Design review: a nanobody against bacterial guanylate kinase

The target is a bacterial guanylate kinase, the enzyme that passes a phosphate from ATP to GMP. The binder is a nanobody of 121 residues. Both are numbered sequentially along the chains shown, so the nanobody numbers follow no antibody scheme.

Target sequence: MTRPKRGVMIIVSAPSGAGKTTLCRELLKIVPALRFSVSYTTRPPRHREKNGKDYFFVSPEEFERMERRGEFIEREEIFGNLYGTSRKNIDSMLASGDDVLLDVDTRGAKNLKQALNEGIYVFILPPSLQALEERLKRRGSEDEPSMIRRLERAVDEINDNYWYDYIIFNDRVKTSVSVLQSIYVAEKNRRIRQLDKVAEVIRSKEAGRTDGKNYR

Starting nanobody: QVQLQESGGGLVQAGGSLRLSCAASGRTDDILNLGWFRQAPGKEREFVAAIHVEDGRTNYADSVKGRFTISRDNAKNTVYLQMNSLKPEDTAVYYCAALVPIGKRFTETYWGQGTQVTVSS

Predicted structure:
């Protein structure tokens, strides 16, 4: 009863344009117990960023060594800088009792599922393929053949990721965040996570029976 | 709210040079990186080069190292891409891009309209 209970991991994935970043940000505001995973990066720290809190800042050589050792479930390149999600760091956070939110692509999600075989996997979709098409058109003035290919990839991505535990159609941010919060709260209360408390209640009743014996 | 305007694209023969410019305006105080991406017909948009605003560190895609140079004029909020030893494979629409933080953990990318670079053999 004194050991911290292993935290809950929520993994959120989405095709581009589905609004994943906004939903994750809003969820973190309303669920203070939920922690965002700390990523490794090769970019320089900004003047107020702290190593180990905002990111783990590492050299490109160190990042490459970690990657060769299979330490990242996901990597991403943004403006030539690398970002990586550490499997060991996530496991450590969960083991200490932290609930963790992960914003990863579908490859990272599959890798994490295989590596830890745990977590609550949530796939975020736009409310329709038409909405996705409109969002893609707005962000890049692409010709029709490129748009068709992107839509086909989006459909393939949905089909390839049917294994997710939950799907949210993100039309209104407030509603979608409420659904995410509901999933988190529900998963925290699964029977298997409450067994220690059930045992405490039973022991309390037994202790009460012992204490309740009176002299007569 | 960052606006980016590219210039300097055009037609050039293989082995030639071009210099692209990108002027940044609007809310430029928070920009982490300024850079260039390109998109050839039928291909995904790909990273070319970037410069970190705070310390001037640069990154290049392997395909352009040694041929392209990114630089920045702080006084004019302008980033440049000097493209030397151009190859037909460099033919693409080149997009200026700005990476801006959103809170502690997220970023957003702002894009210019793009400028066509065509390298003839």
């Amino acid at each position: 009863m004194t050991r911290p209970k292993r935290g809950v991991m929520i993994i959120v994935s989405a095709p581009s344009g589905a609004g994943k970043t906004t939903l994750c940000r809003e969820l973190l505001k309303i669920v203070p117990a939920l922690r965002f995973s700390v990523s490794y990066t090769t970019r320089p720290p900004r003047h107020r960023e702290k190593n180990g809190k905002d990111y783990f800042f590492v050299s490109p050589e160190e990042f490459e060594r970690m990657e060769r050792r299979g330490e990242f479930i996901e990597r991403e390149e943004i403006f030539g800088n690398l970002y990586g999600t550490s499997r060991k760091n996530i496991d450590s956070m969960l083991a200490s009792g932290d609930d963790v939110l992960l914003d990863v692509d579908t490859r990272g999600a599959k890798n994490l599922k295989q590596a830890l075989n745990e977590g609550i996997y949530v796939f975020i979709l736009p409310p329709s393929l038409q909405a996705l098409e409109e969002r893609l058109k707005r962000r890049g003035s692409e010709d029709e053949p490129s748009m068709i290919r992107r839509l086909e990839r989006a459909v393939d991505e949905i089909n390839d990721n049917y294994w997710y535990d939950y799907i949210i159609f993100n039309d209104r941010v407030k509603t979608s965040v409420s659904v995410l919060q509901s999933i988190y709260v529900a998963e925290k209360n699964r029977r298997i996570r409450q067994l220690d408390k059930v045992a405490e209640v039973i022991r309390s009743k037994e202790a009460g029976r012992t204490d309740g014996k009176n002299y007569r | 709210q960052v606006q980016l305007q590219e210039s300097g694209g055009g037609l050039v023969q293989a082995g030639g040079s071009l210099r692209l410019s990108c002027a940044a305006s609007g809310r430029t105080d928070d920009i982490l990186n300024l850079g260039w991406f390109r998109q050839a017909p039928g291909k995904e948009r790909e990273f070319v080069a970037a410069i970190h605003v705070e310390d001037g560190r640069t990154n290049y895609a392997d395909s352009v190292k040694g041929r392209f140079t990114i630089s920045r004029d702080n006084a004019k909020n302008t980033v440049y891409l000097q493209m030397n030893s151009l190859k037909p494979e460099d033919t693409a629409v080149y997009y200026c891009a700005a990476l801006v933080p959103i809170g502690k953990r997220f970023t957003e990318t702002y894009w210019g309209q793009g400028t066509q670079v065509t390298v003839s053999s």

All structures and binding outcomes in this review were computed, and none was measured. In the starting model, the nanobody sat across several patches of the kinase. The target's Phe79, with Ile78, Gly80 and Asn81 beside it, met binder residues from all three CDRs and the framework, among them Asn33, Phe37, Phe47, Ala50, Asn59, Ala97, Leu99 and Thr109. A second patch, around the target's Pro44 and Arg46, faced Leu32, His52 and Arg57. A third, made of the target's Thr21, Cys24, Arg25 and Phe36, took the CDR3 residues Ile102 and Phe106. At the edge, binder Glu44 formed a salt bridge with the target's Arg153. Each mutant below was compared with the template, meaning the best design up to that point.

1. The first mutant put isoleucine in place of Leu32 in CDR1, where the leucine had rested on the target's Arg46. The outcome of this swap was predicted to be a gain in binding to the target. Ile32 kept the same contact with Arg46, and binder Asp55 now also touched the target's Pro44. Both side chains are greasy and alike in size, so the contacts explain little of the gain. The mutant became the template.

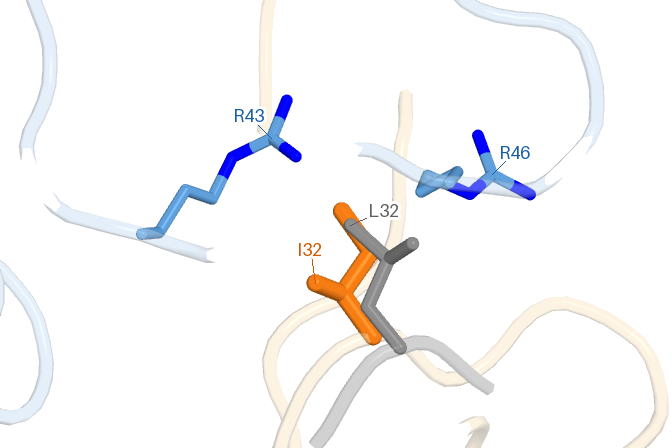
Close-up of isoleucine (orange) in place of Leu32 (gray), with the target's Arg43 and Arg46 in blue. Only one of the repeated predictions is pictured each time, with dashes for its possible hydrogen bonds; the description keeps to bonds found in a majority of the models.

2. The next mutant carried asparagine in place of Leu99 in CDR3, a leucine that lay against the target's Ile78 and Phe79. Its affinity for the target was estimated to be close to that of the template. Asn99 still touched Phe79 but no longer Ile78. A polar side chain gives up greasy contact here, yet the prediction showed no clear cost, perhaps because many other residues also cover Phe79. The template stayed as it was.

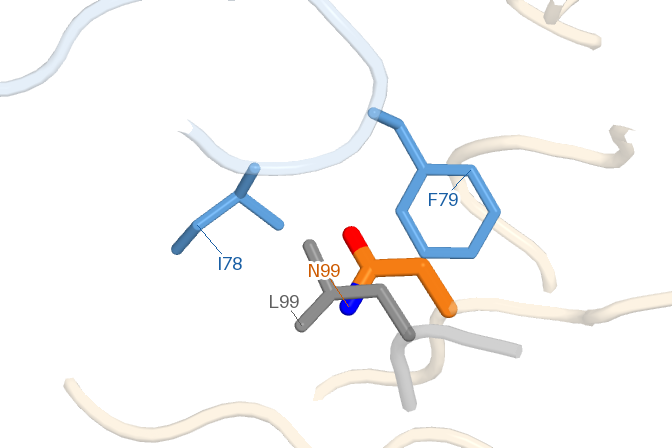
Close-up of asparagine in place of Leu99, with the target's Ile78 and Phe79.

3. Two CDR2 swaps came together: phenylalanine in place of His52 and lysine in place of Arg57. Both old side chains had rested on the target's Pro44. Against the target, the double mutant was predicted to be a better binder than the template. Phe52 reached Arg43 and Arg46 as well as Pro44, while Lys57 made only slight contact with Pro44. The backbone of binder Asp30 gained a hydrogen bond to Arg46, and Asp55 lost its touch on Pro44. The broad aromatic face of Phe52 probably suits a proline flanked by arginines, but the pair was not separated, so neither swap can claim the gain. Both were carried forward.

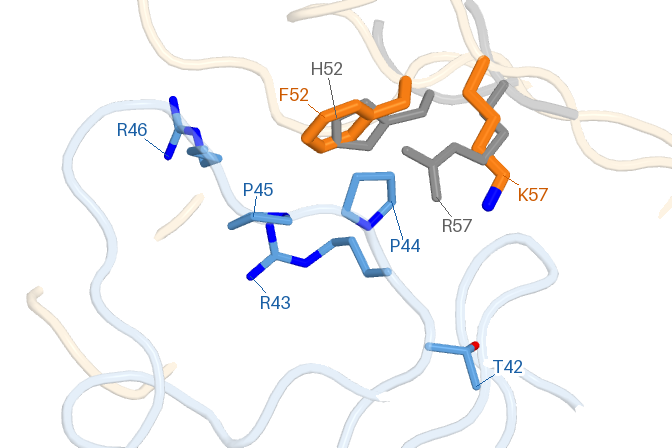
Close-up of phenylalanine in place of His52 and lysine in place of Arg57, with the target's Thr42, Arg43, Pro44, Pro45 and Arg46.

4. This mutant had leucine in place of Gly35, at the end of CDR1, where the glycine only grazed the target's Phe79. The swap was predicted to be a heavy loss for binding. The model no longer placed the nanobody on the target with any confidence, so there are no new contacts to read. Glycine has no side chain, and the likely trouble is the bulk that leucine adds. The swap was dropped.

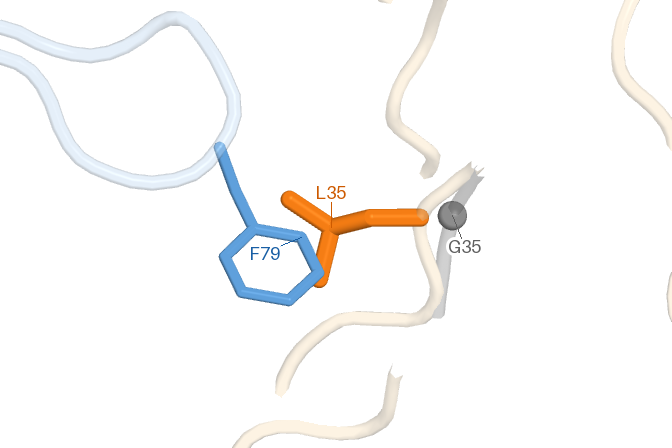
Close-up of leucine in place of Gly35, laid onto the earlier design's pose, with the target's Phe79.

5. Leucine in place of Asn33 in CDR1 was paired with phenylalanine in place of Ala98 in CDR3. Asn33 had lain against the target's Phe79, and Ala98 had only brushed it. Introducing the two swaps was predicted to leave the binder's affinity for the target about where it was. Leu33 still covered Phe79, and Phe98 added almost nothing. Nearby, binder Asn59 moved its hydrogen bond from the backbone of Phe79 to that of Gly80, and the Asp30 bond to Arg46 was lost. Leucine can plausibly replace asparagine against an aromatic ring, though a pair cannot show what each swap did. The template was unchanged.

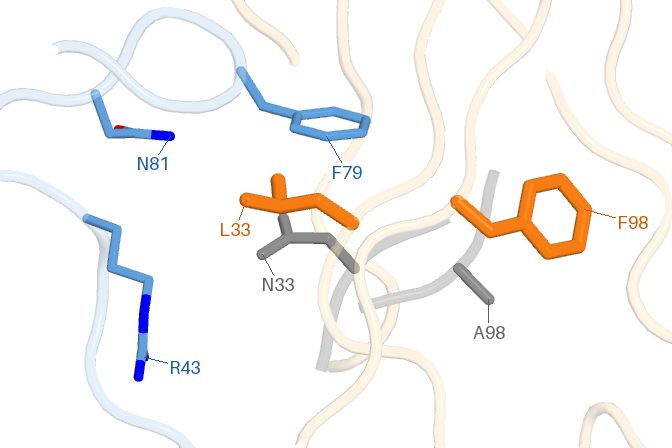
Close-up of leucine in place of Asn33 and phenylalanine in place of Ala98, with the target's Arg43, Phe79 and Asn81.

6. The next pair was aspartate in place of Ile32 in CDR1 and histidine in place of Asn59, just after CDR2's tip. Ile32 had rested on the target's Arg43 and Arg46; Asn59 had touched Gly80 and made a hydrogen bond to the backbone of Phe79. If tested, this double mutant should come out far behind the template. Asp32 did form a salt bridge with Arg46, but binder Asp30 lost both its own salt bridge and its backbone hydrogen bond to that arginine. His59 bonded to Asn81 instead of the Phe79 backbone. One reading is that the new charge merely replaced an existing one while giving up greasy contact. Neither swap was kept.

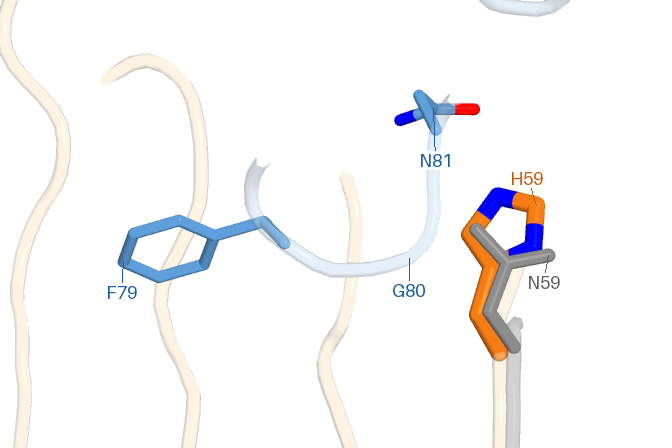
Close-up of histidine in place of Asn59, with the target's Phe79, Gly80 and Asn81.

7. Histidine in place of Asn59 was then tried alone, on the same template, where Asn59 touched the target's Gly80 and bonded to the backbone of Phe79. The outcome was predicted to be a loss of binding to the target, plain but smaller than the pair's. His59 kept Gly80 and gained contact and a hydrogen bond with Asn81, but the bond to the Phe79 backbone was gone. That lost bond may be what mattered. The comparison also suggests that Asp32 added harm of its own in the pair. Asn59 stayed.

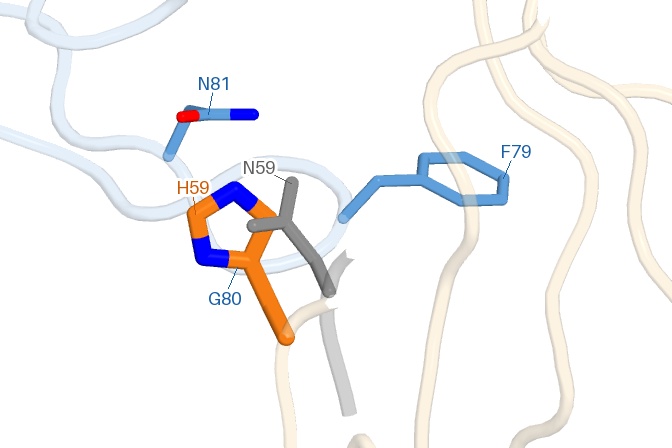
Close-up of histidine in place of Asn59 as a single swap, with the target's Phe79, Gly80 and Asn81.

8. This mutant carried leucine in place of Ala97, at the base of CDR3, where the small alanine lay against the target's Phe79. Its affinity for the target was estimated to be far lower than that of the template. The model gave no reliable placement, so no new contacts can be described. The simplest inference is size: leucine is much larger than alanine, and there may be no space for it. The template kept its alanine.

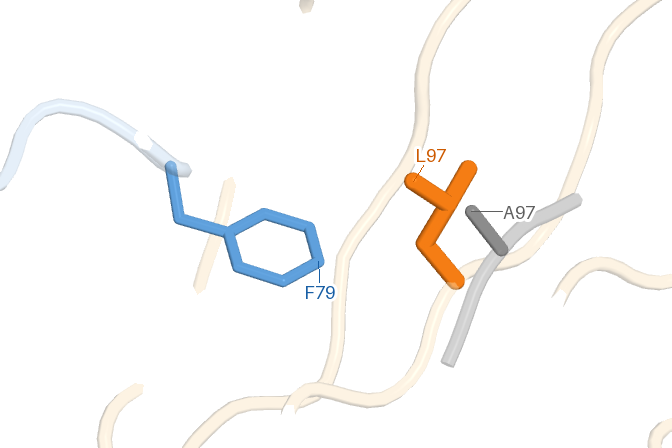
Close-up of leucine in place of Ala97, with the target's Phe79.

9. Tyrosine in place of Ala97 was combined with serine in place of Ala98. As before, Ala97 lay on the target's Phe79 and Ala98 scarcely reached it. Against the target, this double mutant was predicted to be a far worse binder than the template. Again the binding pose could not be trusted. Tyrosine is bulkier still than leucine, so crowding at 97 is the likelier cause, although the effect of Ser98 was not isolated. Both swaps were dropped.

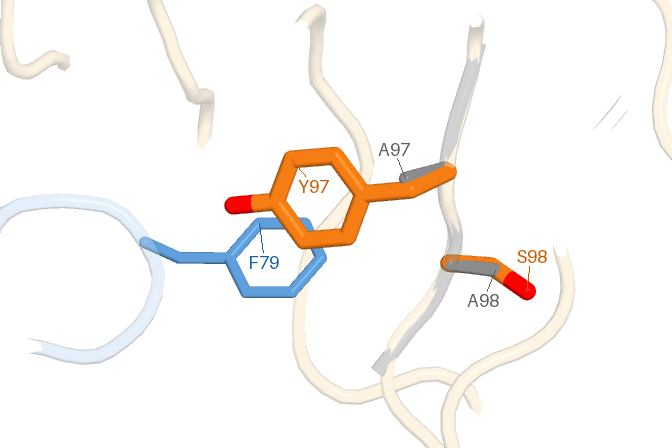
Close-up of tyrosine in place of Ala97 and serine in place of Ala98, laid onto the earlier design's pose, with the target's Phe79.

10. Here arginine stood in place of Thr109, near the end of CDR3, where the threonine touched the target's Phe79. The swap was predicted to be a severe loss for binding. No dependable pose came out of the model. Arginine is both long and charged, a poor match for a spot that held a small side chain against an aromatic ring. Thr109 was retained.

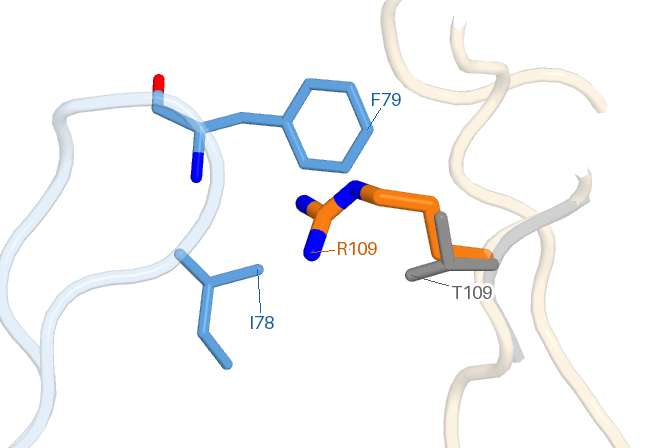
Close-up of arginine in place of Thr109, laid onto the earlier design's pose, with the target's Ile78 and Phe79.

11. Two CDR2 swaps followed: phenylalanine in place of Ala50, which lay on the target's Phe79, and tyrosine in place of Phe52, which covered Arg43, Pro44 and Arg46. Introducing them was predicted to lower the binder's affinity for the target sharply. Phe50 touched Phe79 and Gly80, while Tyr52 kept Arg43 and Pro44, lost Arg46 and bonded to Asn81. The whole nanobody shifted, and contacts by Asp30 and Ile32 with Arg46 and by Gln39 with Ser146 disappeared. The added bulk at 50 may have forced the shift, but the pair leaves this open. The template stood.

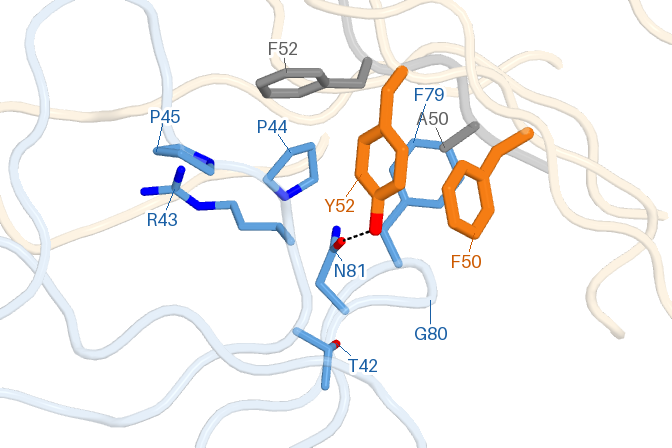
Close-up of tyrosine in place of Phe52 and phenylalanine in place of Ala50, with the target's Thr42, Arg43, Pro44, Pro45, Phe79, Gly80 and Asn81.

12. Isoleucine in place of Lys57 in CDR2 was joined by lysine in place of Phe106 in CDR3. Lys57 barely met the target's Pro44, whereas Phe106 was buried among Thr21, Cys24, Arg25, Leu28 and Phe36. If tested, this mutant should come out behind the template. Ile57 made firmer contact with Pro44, but Lys106 gave up all five of its predecessor's contacts and touched only the target's Asp103. Bonds from Gln39, Glu44 and Asn59 were lost too. A positive charge close to Arg25 is a likely drawback, though the two swaps were not separated. Neither was adopted.

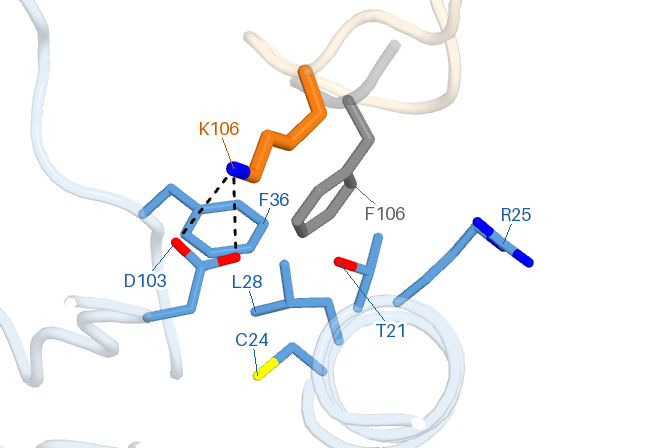
Close-up of lysine in place of Phe106, with the target's Thr21, Cys24, Arg25, Leu28, Phe36 and Asp103.

13. This mutant placed tryptophan in place of Gly103, a CDR3 glycine with no lasting contact with the target. The outcome was predicted to be a gain in binding to the target. Trp103 lay across Arg25, Leu28 and Lys29, and binder Arg105 exchanged a hydrogen bond to the backbone of Lys53 for one to the backbone of Ser37. A large aromatic side chain probably gained by covering a surface that the glycine left bare. The mutant became the new template.

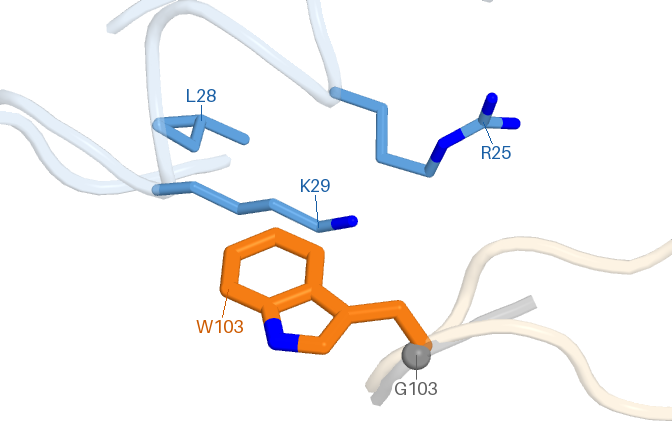
Close-up of tryptophan in place of Gly103, with the target's Arg25, Leu28 and Lys29.

14. Isoleucine was put in place of Phe52, the CDR2 residue that covered the target's Arg43, Pro44 and Arg46. The mutant's affinity for the target was estimated to be lower than that of the template. Ile52 held on to Pro44 alone, while binder Arg105 picked up a contact with Tyr55. The smaller side chain, without an aromatic ring, likely covers too little of the two arginines. Phe52 was kept.

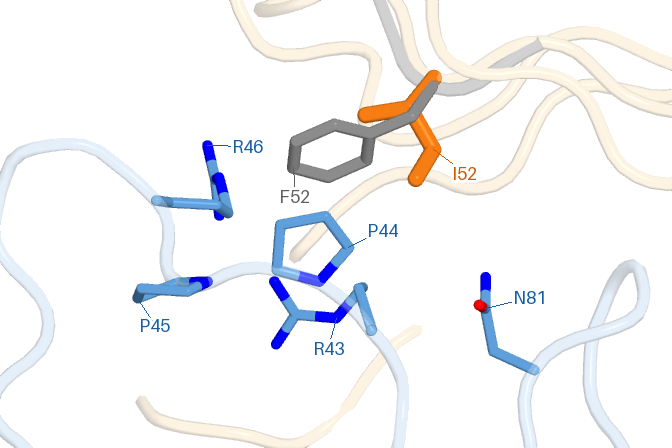
Close-up of isoleucine in place of Phe52, with the target's Arg43, Pro44, Pro45, Arg46 and Asn81.

15. Next came arginine in place of Asn33, the CDR1 residue resting on the target's Phe79. Against the target, this mutant was predicted to be a far worse binder than the template. The model could not settle on a pose. Since leucine had been accepted here alongside another swap, the added length and charge of arginine are the likelier problem, rather than the loss of asparagine itself. The swap was rejected.

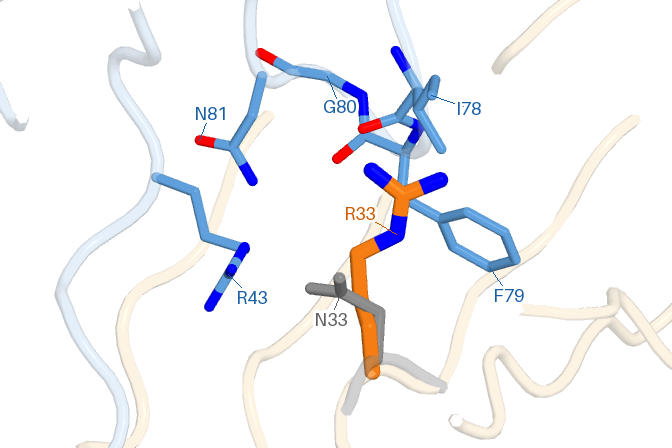
Close-up of arginine in place of Asn33, laid onto the earlier design's pose, with the target's Arg43, Ile78, Phe79, Gly80 and Asn81.

16. Leucine in place of Ala50 tested the CDR2 alanine on the target's Phe79 by itself. The swap was predicted to be a large loss for binding. Leu50 touched Phe79 and Gly80, but the nanobody shifted again. Salt bridges from binder Glu44 to Arg153 and from binder Glu54 to Arg46 were broken, and the new touches on Asn81, Pro44 and Arg46 did not make up for them. More bulk at 50 gained local contact and apparently cost the fit elsewhere. Ala50 remained.

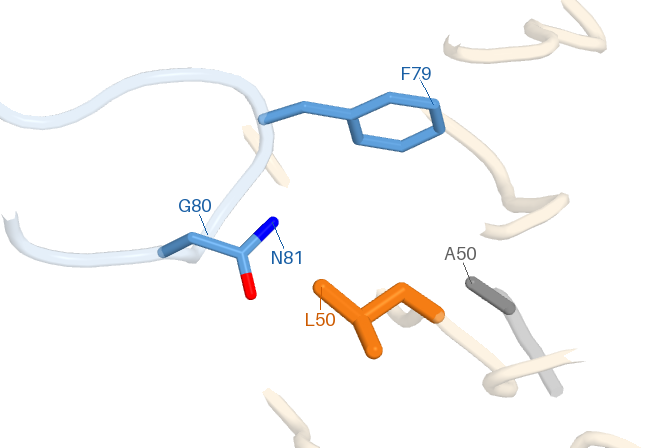
Close-up of leucine in place of Ala50, with the target's Phe79, Gly80 and Asn81.

17. The last mutant had aspartate in place of Phe106, the CDR3 residue set among the target's Thr21, Cys24, Arg25, Leu28 and Phe36. Introducing it was predicted to keep the binder's affinity for the target about level. Asp106 held only Thr21 from that group, adding a hydrogen bond to it and a salt bridge with Arg139. Elsewhere, Glu54 lost its salt bridge with Arg46. The new polar bonds plausibly offset the lost greasy contact. With no gain predicted, the template was left alone.

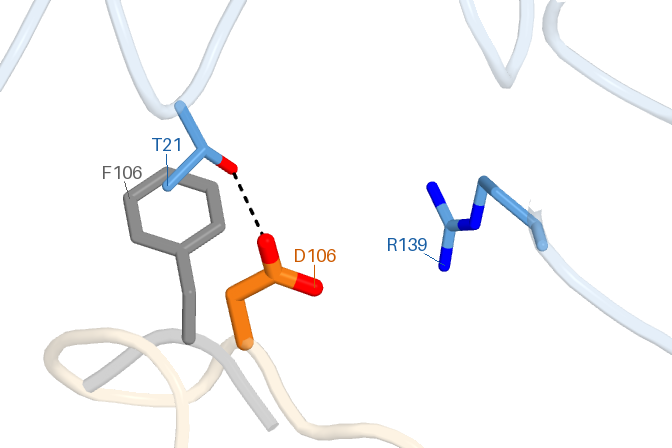
Close-up of aspartate in place of Phe106, the old binder laid onto the new pose, with the target's Thr21 and Arg139.

The best design overall was therefore the mutant from paragraph 13, which carries Ile32, Phe52, Lys57 and Trp103. It was predicted to bind far better than the starting nanobody.

Final nanobody: QVQLQESGGGLVQAGGSLRLSCAASGRTDDIINLGWFRQAPGKEREFVAAIFVEDGKTNYADSVKGRFTISRDNAKNTVYLQMNSLKPEDTAVYYCAALVPIWKRFTETYWGQGTQVTVSS

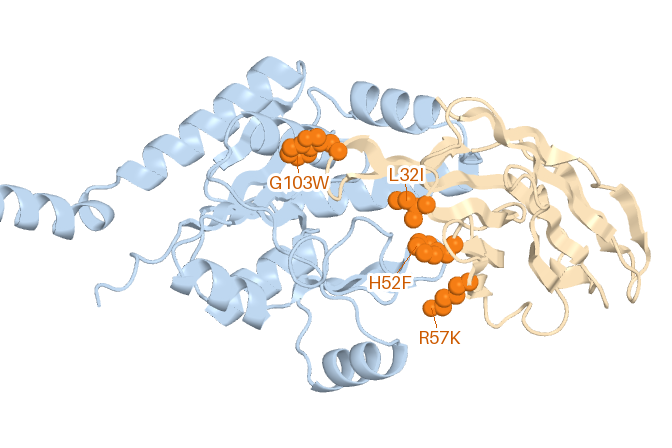
The whole final complex, with the target in pale blue, the binder in pale orange, and the side chains that differ from the start as orange spheres.

What this target wants from a binder, as far as the predictions go, is close packing around Phe79 and broad aromatic cover on either side of it. Around Phe79, they favor keeping small residues at Gly35, Ala50 and Ala97: every larger side chain tried there came with a large predicted loss, and leucine alone was enough to cause it at each position. Thr109 and Asn33 should not become arginine. Leucine at 33 and asparagine at 99 looked tolerable, the former only as part of a pair. Asn59 is best left in place, since histidine alone was predicted to weaken binding.

At the Arg43, Pro44 and Arg46 patch, the predictions favor phenylalanine at 52. Isoleucine was worse there, while tyrosine was tried only beside a disruptive swap at 50 and remains unjudged. Position 32 suits a greasy side chain, isoleucine over leucine, and aspartate probably hurts. The final model also has Asp30 and Glu54 in salt bridges with Arg46; neither was varied, but both are sensible to keep.

On the helix carrying Arg25, Leu28 and Lys29, tryptophan at 103 was the one single swap in CDR3 with a predicted gain. At 106, phenylalanine and aspartate looked equivalent, and lysine is best avoided, though it was seen only in a pair. Glu44 opposite Arg153 also fits this largely basic surface. In general, the predictions favor aromatic or acidic side chains where the target shows arginine and lysine, and no added bulk against Phe79.